# Substitutions in a minibinder against a stress-response A/B barrel domain-containing protein

Target sequence: MPLKRRRFRKESLRLTDRGKVGTQPQKGKQTGERRRGREMEEAEGVVKHVVLAKFKEEMTDDQIDQLIKGYADLVNHVEPMKSFHWGKDVSAENMHQGFTHVFESTFESTKGVAEYVAHPAHVDFANKFLASTEKVVVIDYKPTTVRS

Starting binder sequence: GRSSSSSILAFILRRAYRAAEAFAEEDGDREAFERIFRRLVASVEALARRLGLDAEYFVNQAIQFVEEFLRRRRSQ

Co-folded model of the target and the binder:
């Protein structure tokens, strides 16, 4: 589909030329403003995609199971999606806020996440998944290791 | 219902746009950003058509998101 490429492409080129790309990140320890961040090691590039869900009351266990299988199957169709894990809440503290299921996927970069969310297999599945939920929380985070 | 489907698609579109925006802020790879955006537009258009929704409306929404993003960066 041809879009209004004139505006889009020109603005994209300026984004890339603003000097953010011209420097190698390997030598990025030059400003003193990030001192606290240097005490914790962030996993380079990796992004964890976490979804908390509560399914609608009319959803049967079998229907939820089929949704979970469809979610897992995205690994086979969406190249940037490297892994998938899920579980039901088993907390004894009852601080789950009503969420019952946790879904976790791993991406090697924010580019990978962007490719995933735009992918037609994901868009189609997300429509089906969201239609089956009462509420959902999505958190993307970059794992950080705290040195002890 | 049909309004529920429209709300879900709008949510998917907004979330996908924000993920592309986060990538663009972190990495200036123009070709990758453009490819991801074109794929987003195509995916949203295809789903809207299958759901019987106004596909042109959602495509225009996606384009407007990108134009707003680019305008904000120019005004810095």
């Amino acid at each position: 589909m041809p879009l209004k490429r004139r505006r889009f492409r020109k603005e994209s080129l300026r984004l890339t030329d603003r000097g953010k790309v011209g420097t190698q990140p390997q030598k990025g320890k030059q400003t003193g403003e990030r001192r606290r961040g240097r005490e914790m090691e962030e996993a380079e590039g990796v992004v964890k995609h976490v979804v908390l869900a509560k399914f609608k009351e009319e959803m049967t266990d079998d229907q939820i199971d089929q949704l979970i299988k469809g979610y897992a199957d995205l690994v086979n169709h969406v190249e940037p999606m490297k892994s998938f894990h899920w579980g039901k809440d088993v907390s004894a503290e009852n601080m789950h806020q009503g969420f019952t299921h946790v879904f976790e996927s791993t991406f090697e970069s924010t580019k990978g996440v962007a490719e995933y969310v735009a992918h037609p297999a994901h868009v189609d599945f997300a429509n089906k998944f969201l239609a089956s939920t009462e509420k959902v929380v999505v958190i993307d985070y970059k794992p950080t290791t705290v040195r002890s | 219902g049909r309004s529920s489907s429209s709300s879900i698609l709008a949510f998917i579109l907004r979330r996908a746009y924000r993920a592309a925006e986060a990538f663009a802020e972190e990495d200036g790879d123009r070709e990758a950003f453009e490819r991801i955006f074109r794929r987003l537009v195509a995916s949203v258009e295809a789903l809207a058509r299958r759901l019987g929704l106004d596909a042109e409306y959602f495509v225009n929404q996606a384009i407007q998101f990108v134009e707003e993003f680019l305008r904000r960066r120019r005004s810095q």

The target was a stress-response A/B barrel domain-containing protein from flowering plants. Helices 1 and 2 of the 76-residue binder lay against its largely helical stretch from Thr110 to Ala131, where nonpolar side chains mixed with polar and charged ones. Binder helix 3 met the target's N-terminal region. All structures and binding effects were predicted rather than measured, and may be mistaken.

Each variant was made from the current lead, initially the starting design.

## Glu26Val and Leu47Ile

When Glu26Val and Leu47Ile were modeled, the complex was greatly destabilized. Glu26, in helix 1, had hydrogen-bonded to target Thr110 and paired with target Lys142, interactions unavailable to valine. Leu47, in helix 2, had rested against target Val123 and Asn127. The variant could not be placed reliably, and neither substitution could be singled out.

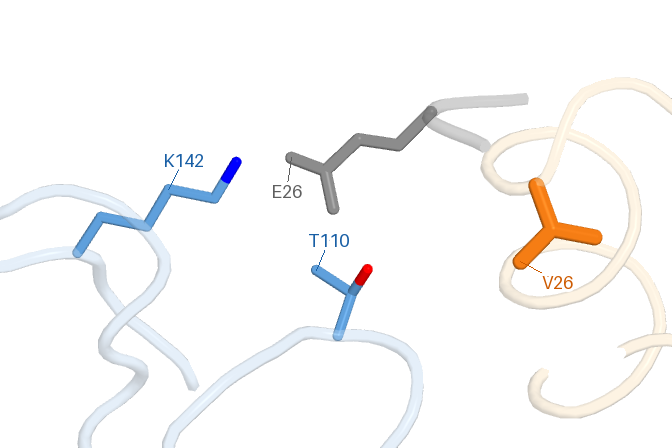
Glu26Val on the earlier pose beside target Thr110 and Lys142, with the old side chain gray, the new one orange and target residues blue. Only one of the repeated predictions is pictured each time, with dashes for its possible hydrogen bonds; the text follows the consensus of the predictions, so the two can differ.

## Ala19Thr and Arg73Tyr

Versus the current lead, the Ala19Thr/Arg73Tyr variant was predicted to be the stronger binder. In helix 1, Ala19 had touched only target Ala114, whereas threonine also reached Val113 and Val117, perhaps filling spare room. In helix 3, position 73 left target Leu15 for Gly19 and Gln24, hydrogen-bonding to the glycine backbone. The binder shifted, and its Arg15 lost a hydrogen bond to target His49. Either substitution may have helped, and both were carried forward.

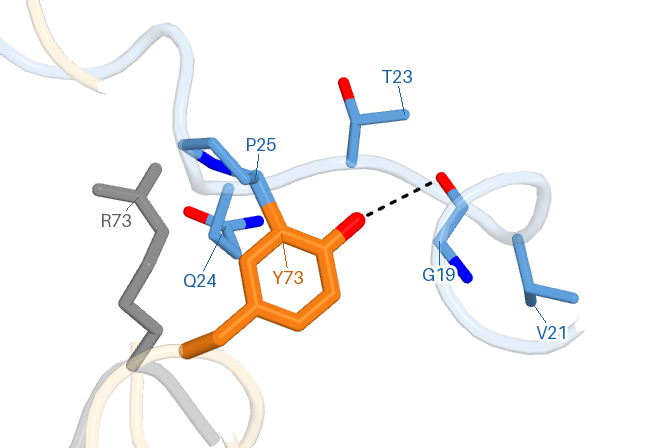
Arg73Tyr in the new pose, near target Gly19, Gln24 and Pro25.

## Glu25Gln and Arg74Lys

After Glu25Gln and Arg74Lys, computed affinity was roughly on a par with the current lead, which was retained. Neither position, in helices 1 and 3 respectively, consistently touched the target before or after. A salt bridge from binder Arg35 to target Glu115 disappeared without evident cost.

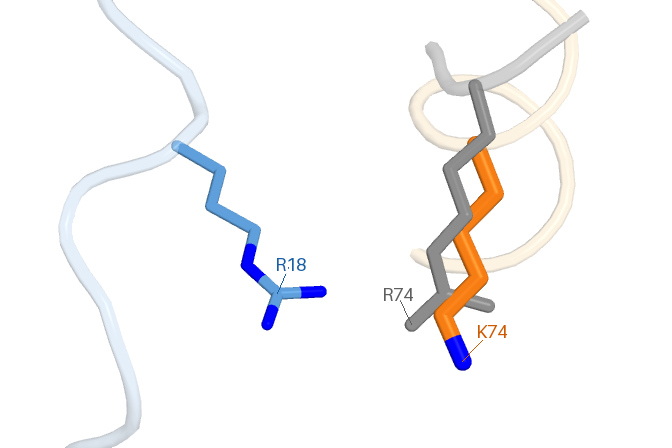
Arg74Lys, shown with target Arg18.

## Phe23Tyr and Glu45Trp

For the Phe23Tyr/Glu45Trp variant, predicted binding strength fell. Phe23, in helix 1, had contacted target Thr110 and Lys111; tyrosine exchanged Lys111 for Val113 and hydrogen-bonded to target Asp140. Position 45, in helix 2, stayed off the interface. Binder Thr19 lost target Val113 and Ala114, and binder Glu26 lost its hydrogen bond, so accommodating the hydroxyl may have cost more than it gained. The pair was discarded.

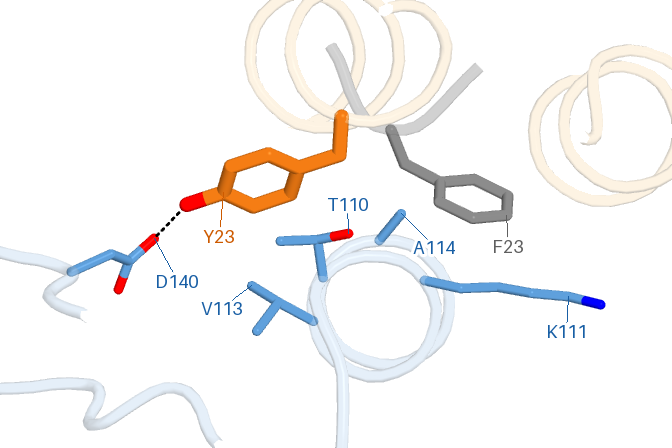
Phe23Tyr among target Thr110, Lys111, Val113 and Asp140.

## Glu26Asp and Ser43Asn

Glu26Asp with Ser43Asn was judged a major setback for predicted binding. No dependable complex emerged. Aspartate kept the charge but may have been too short to reach target Thr110 and Lys142. Ser43, in helix 2, had hydrogen-bonded to the target Ala118 backbone while nestling against Pro120 and Val123, where asparagine may have been too large. Neither was kept.

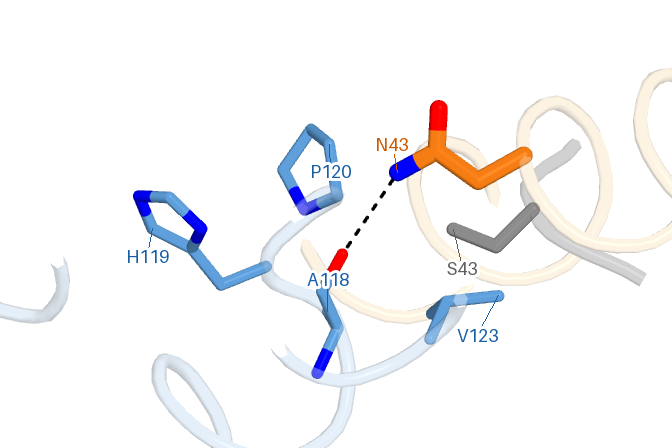
Ser43Asn beside target Ala118, His119, Pro120 and Val123.

## Ala24Leu and Asp27Glu

Carrying Ala24Leu and Asp27Glu, the modeled complex appeared about as stable as that of the current lead. Both helix 1 positions were peripheral: residue 24 made no persistent contact, and residue 27 merely grazed target Lys29 before and Ser109 after. The lead was unchanged.

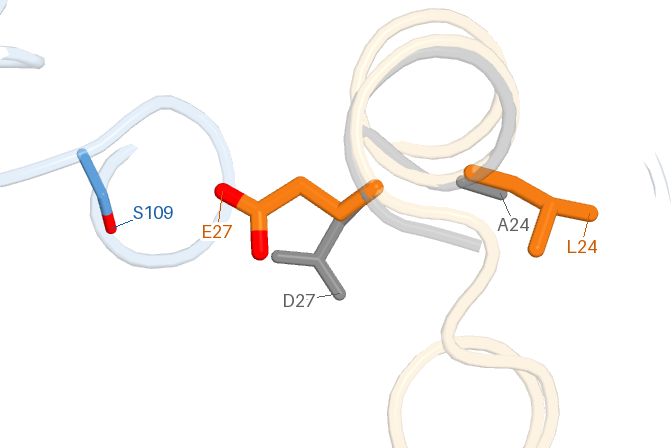
Asp27Glu and Ala24Leu in the new pose, with target Ser109.

## Leu47Met and Arg50Asp

Modeling Leu47Met with Arg50Asp strongly destabilized the complex. Methionine kept target Val123 and Asn127 and added Asp124, but position 50, also in helix 2, lost its salt bridge to that aspartate. Reversing the charge near a target acid plausibly outweighed the contacts gained, including the restored bond from binder Arg15 to target His49. The variant was dropped.

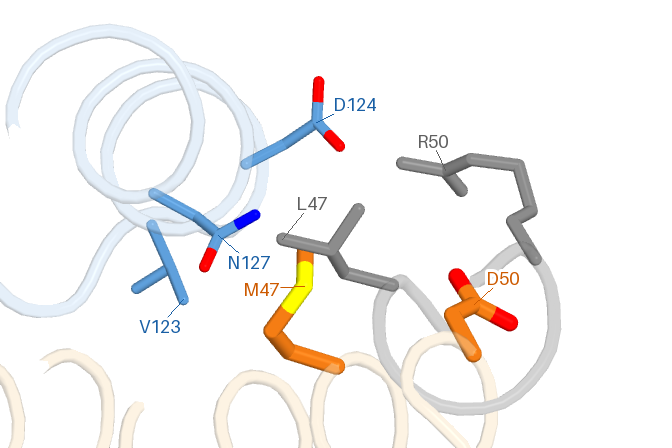
Leu47Met and Arg50Asp with target Val123, Asp124 and Asn127.

## Asp29Tyr and Arg50Lys

Against the current lead, Asp29Tyr/Arg50Lys was predicted to be much the weaker binder, and was not adopted. Lysine preserved the salt bridge to target Asp124, and binder loop position 29 had no lasting contact in either form. The binder moved, but the contacts did not explain the loss.

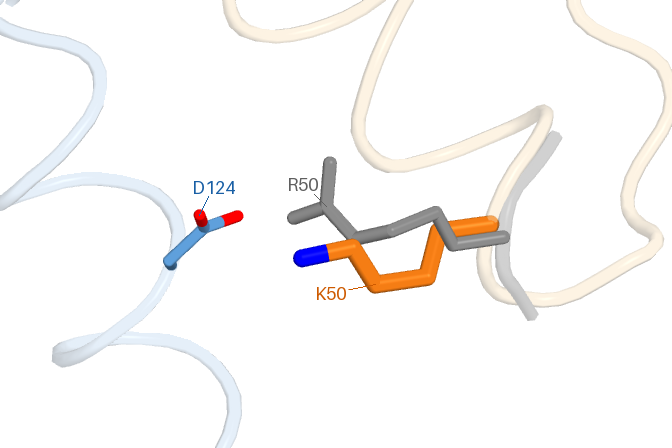
Arg50Lys opposite target Asp124.

## Arg15Met and Ile36Tyr

After Arg15Met and Ile36Tyr, the binder showed a large loss in computed affinity. Arg15, in helix 1, had only brushed target His49 and Val138, whereas Ile36, in helix 2, had lain against target Ala114 and Glu115. An aromatic ring may not have fitted there, although the variant's placement was too uncertain to tell. The lead stood.

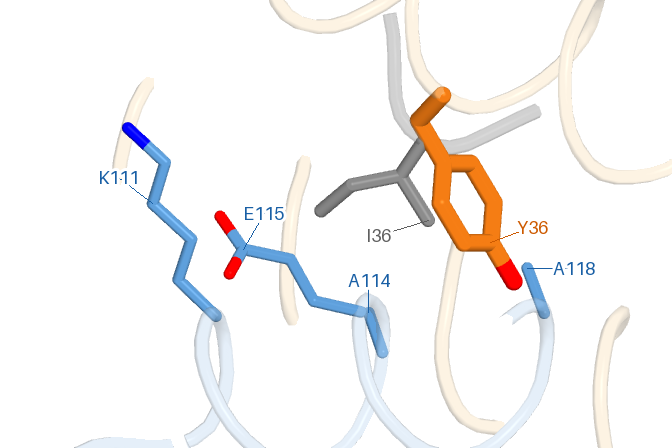
Ile36Tyr with target Lys111, Ala114, Glu115 and Ala118.

## Ser43Gly and Val59Tyr

For Ser43Gly/Val59Tyr, the modeled strength of binding declined. Glycine gave up the hydrogen bond to target Ala118 and retained only a glancing contact with Pro120; it also tends to loosen helices. Tyr59, in helix 3, just reached target Arg6, where valine had made no regular contact. Losing serine seemed the likelier cause, and neither substitution was retained.

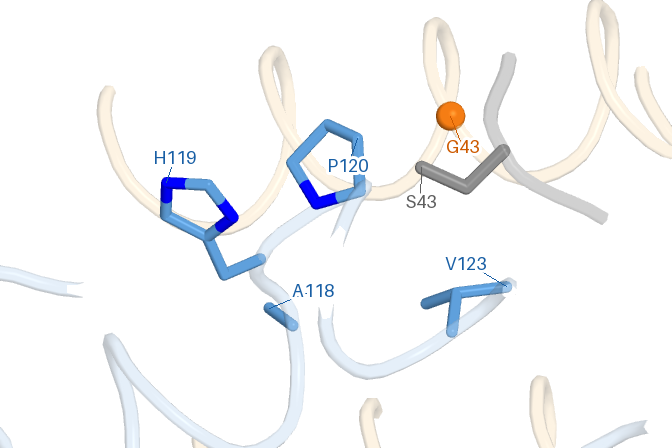
Ser43Gly near target Ala118, Pro120 and Val123.

## Thr19Ile and Leu40Arg

Thr19Ile with Leu40Arg was rated highly unfavorable for predicted binding, and was set aside. Thr19 had contacted target Val113, Ala114 and Val117, and Leu40, in helix 2, had covered target Ala118. Extra bulk or a buried charge could have disrupted this nonpolar patch, but no trustworthy arrangement was obtained.

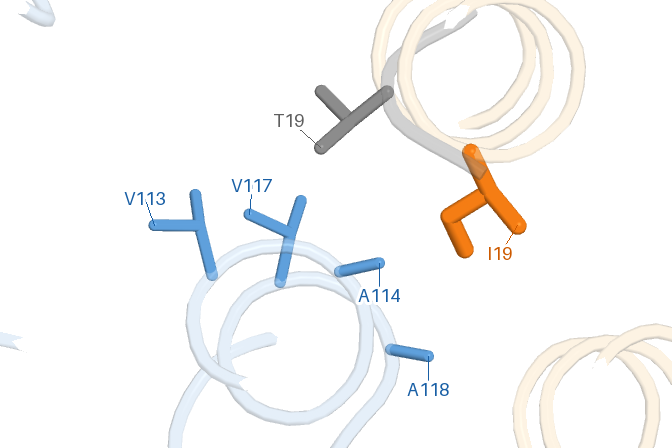
Thr19Ile on the earlier pose, with target Val113, Ala114, Val117 and Ala118.

## Leu9Val and Arg39Thr

With Leu9Val and Arg39Thr, the modeled complex appeared more stable than that of the current lead. Position 9, in helix 1, traded a faint contact with target Val123 for one with Asn127. Arg39, in helix 2, had hydrogen-bonded to target His119 and leaned on it and Pro120; threonine only skimmed these and Ala118. The contacts did not account for the gain, though smaller side chains may have let the binder settle differently. Both were carried forward.

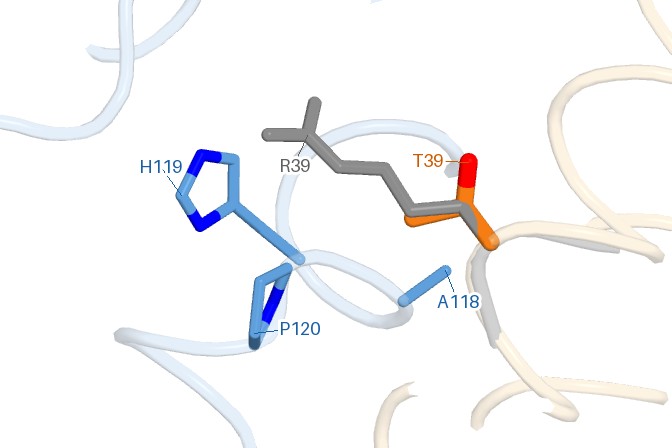
Arg39Thr in the new pose, beside target Ala118, His119 and Pro120.

## Ser43Phe and Gln76Asp

When Ser43Phe and Gln76Asp were modeled, the complex was severely destabilized, and its geometry became uncertain. Phenylalanine could not reproduce serine's hydrogen bond to target Ala118 and probably crowded Pro120 and Val123. The binder's terminal Gln76 had made no sustained contact. The pair was rejected.

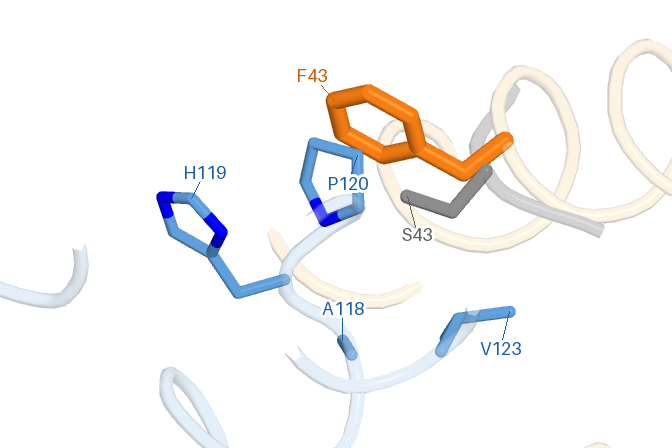
Ser43Phe on the earlier pose, with target Ala118, Pro120 and Val123.

## Phe11Pro and Ile12Ala

Relative to the current lead, Phe11Pro/Ile12Ala was expected to bind far more weakly. In helix 1, both original residues had touched target Leu130, and Ile12 had also engaged target Val123, Ala126 and Asn127. Proline likely distorted the helix while alanine removed nonpolar surface. The variant had no well-defined binding mode and was not kept.

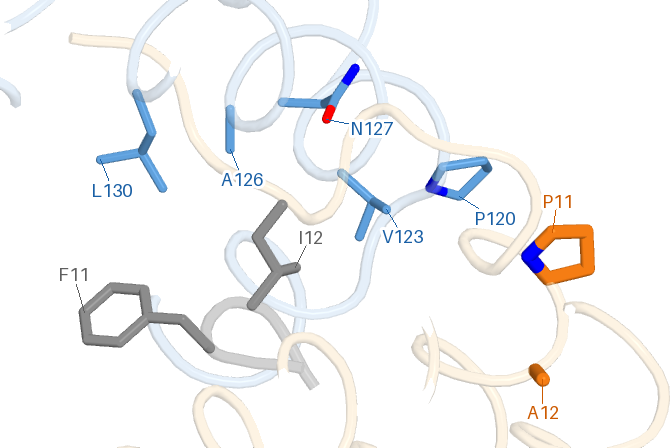
Ile12Ala and Phe11Pro on the earlier pose, with target Val123, Ala126, Asn127 and Leu130.

## Ala16Met and Arg50His

After Ala16Met and Arg50His, predicted affinity dropped sharply. Position 16, in helix 1, still touched target Val117, but His50 did not maintain the salt bridge to target Asp124. Binder Ile12 also lost target Asn127 and Leu130, possibly because methionine displaced the helix. The lead was retained.

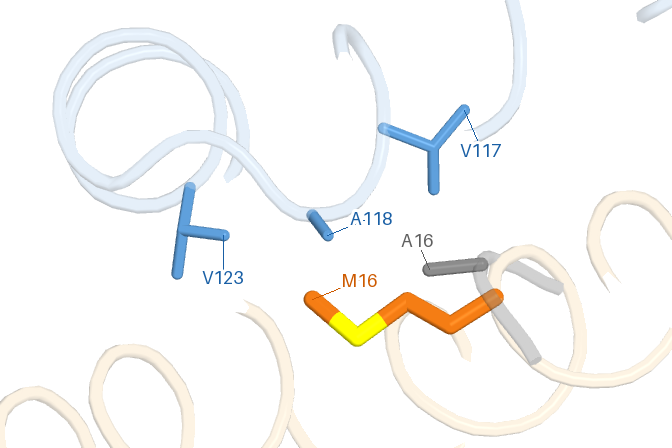
Ala16Met in the new pose, near target Val117, Ala118 and Val123.

## Arg30Glu and Phe33Ala

For Arg30Glu/Phe33Ala, computed binding strength largely persisted. In helix 2, position 30 gained a contact with target Lys20, while position 33 lost target Phe8. Binder Glu26 lost its hydrogen bond, perhaps offset by new packing from binder Phe23 and Ala32. Neither substitution was adopted.

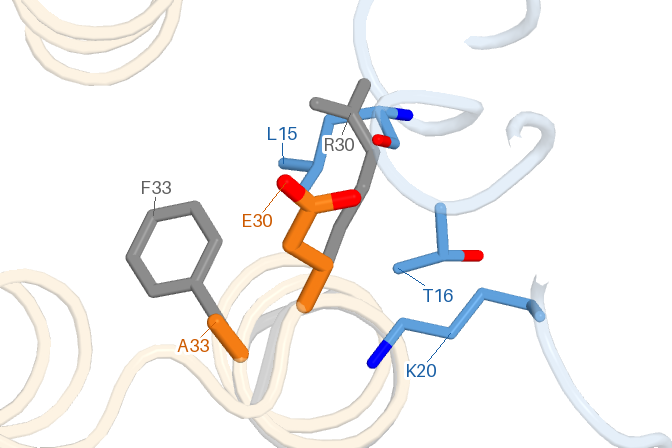
Arg30Glu and Phe33Ala in the new pose, with target Leu15, Thr16 and Lys20.

## Final design and target preferences

The best design carried Leu9Val, Ala19Thr, Arg39Thr and Arg73Tyr. It was predicted to bind far better than the starting design, through a confidently modeled interface.

Final sequence: GRSSSSSIVAFILRRAYRTAEAFAEEDGDREAFERIFRTLVASVEALARRLGLDAEYFVNQAIQFVEEFLRRYRSQ

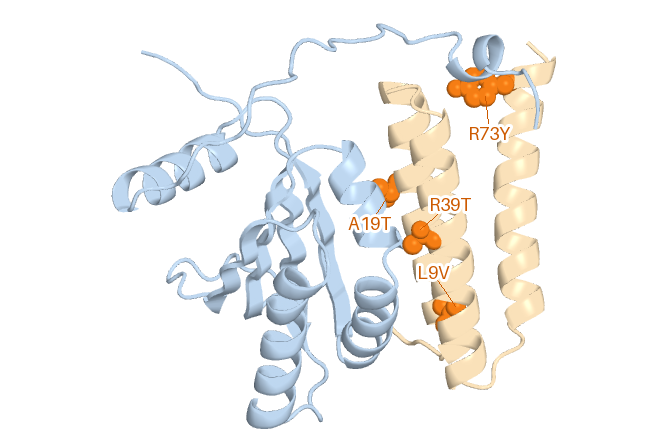
The final complex, with the target pale blue, the binder pale orange and the substituted side chains as orange spheres.

Because substitutions came in pairs, individual preferences remained inferences. The predictions favored nonpolar binder residues along the target's helical face: Ile8, Phe11 and Ile12 around target Leu130, Phe23 against target Lys111, and Ile36, Leu40 and Leu47 along helix 2. Compact side chains suited binder positions 16 (alanine), 19 and 39 (threonine). The favored polar partners were Glu26 for target Thr110 and Lys142, Ser43 for the target Ala118 backbone, and Arg50 for target Asp124.

Every variant replacing one of those three fared worse. The predictions also disfavored variants with proline in helix 1, added bulk at binder positions 16, 19 or 36, or arginine at position 40. An extra contact alone did not ensure stronger predicted binding.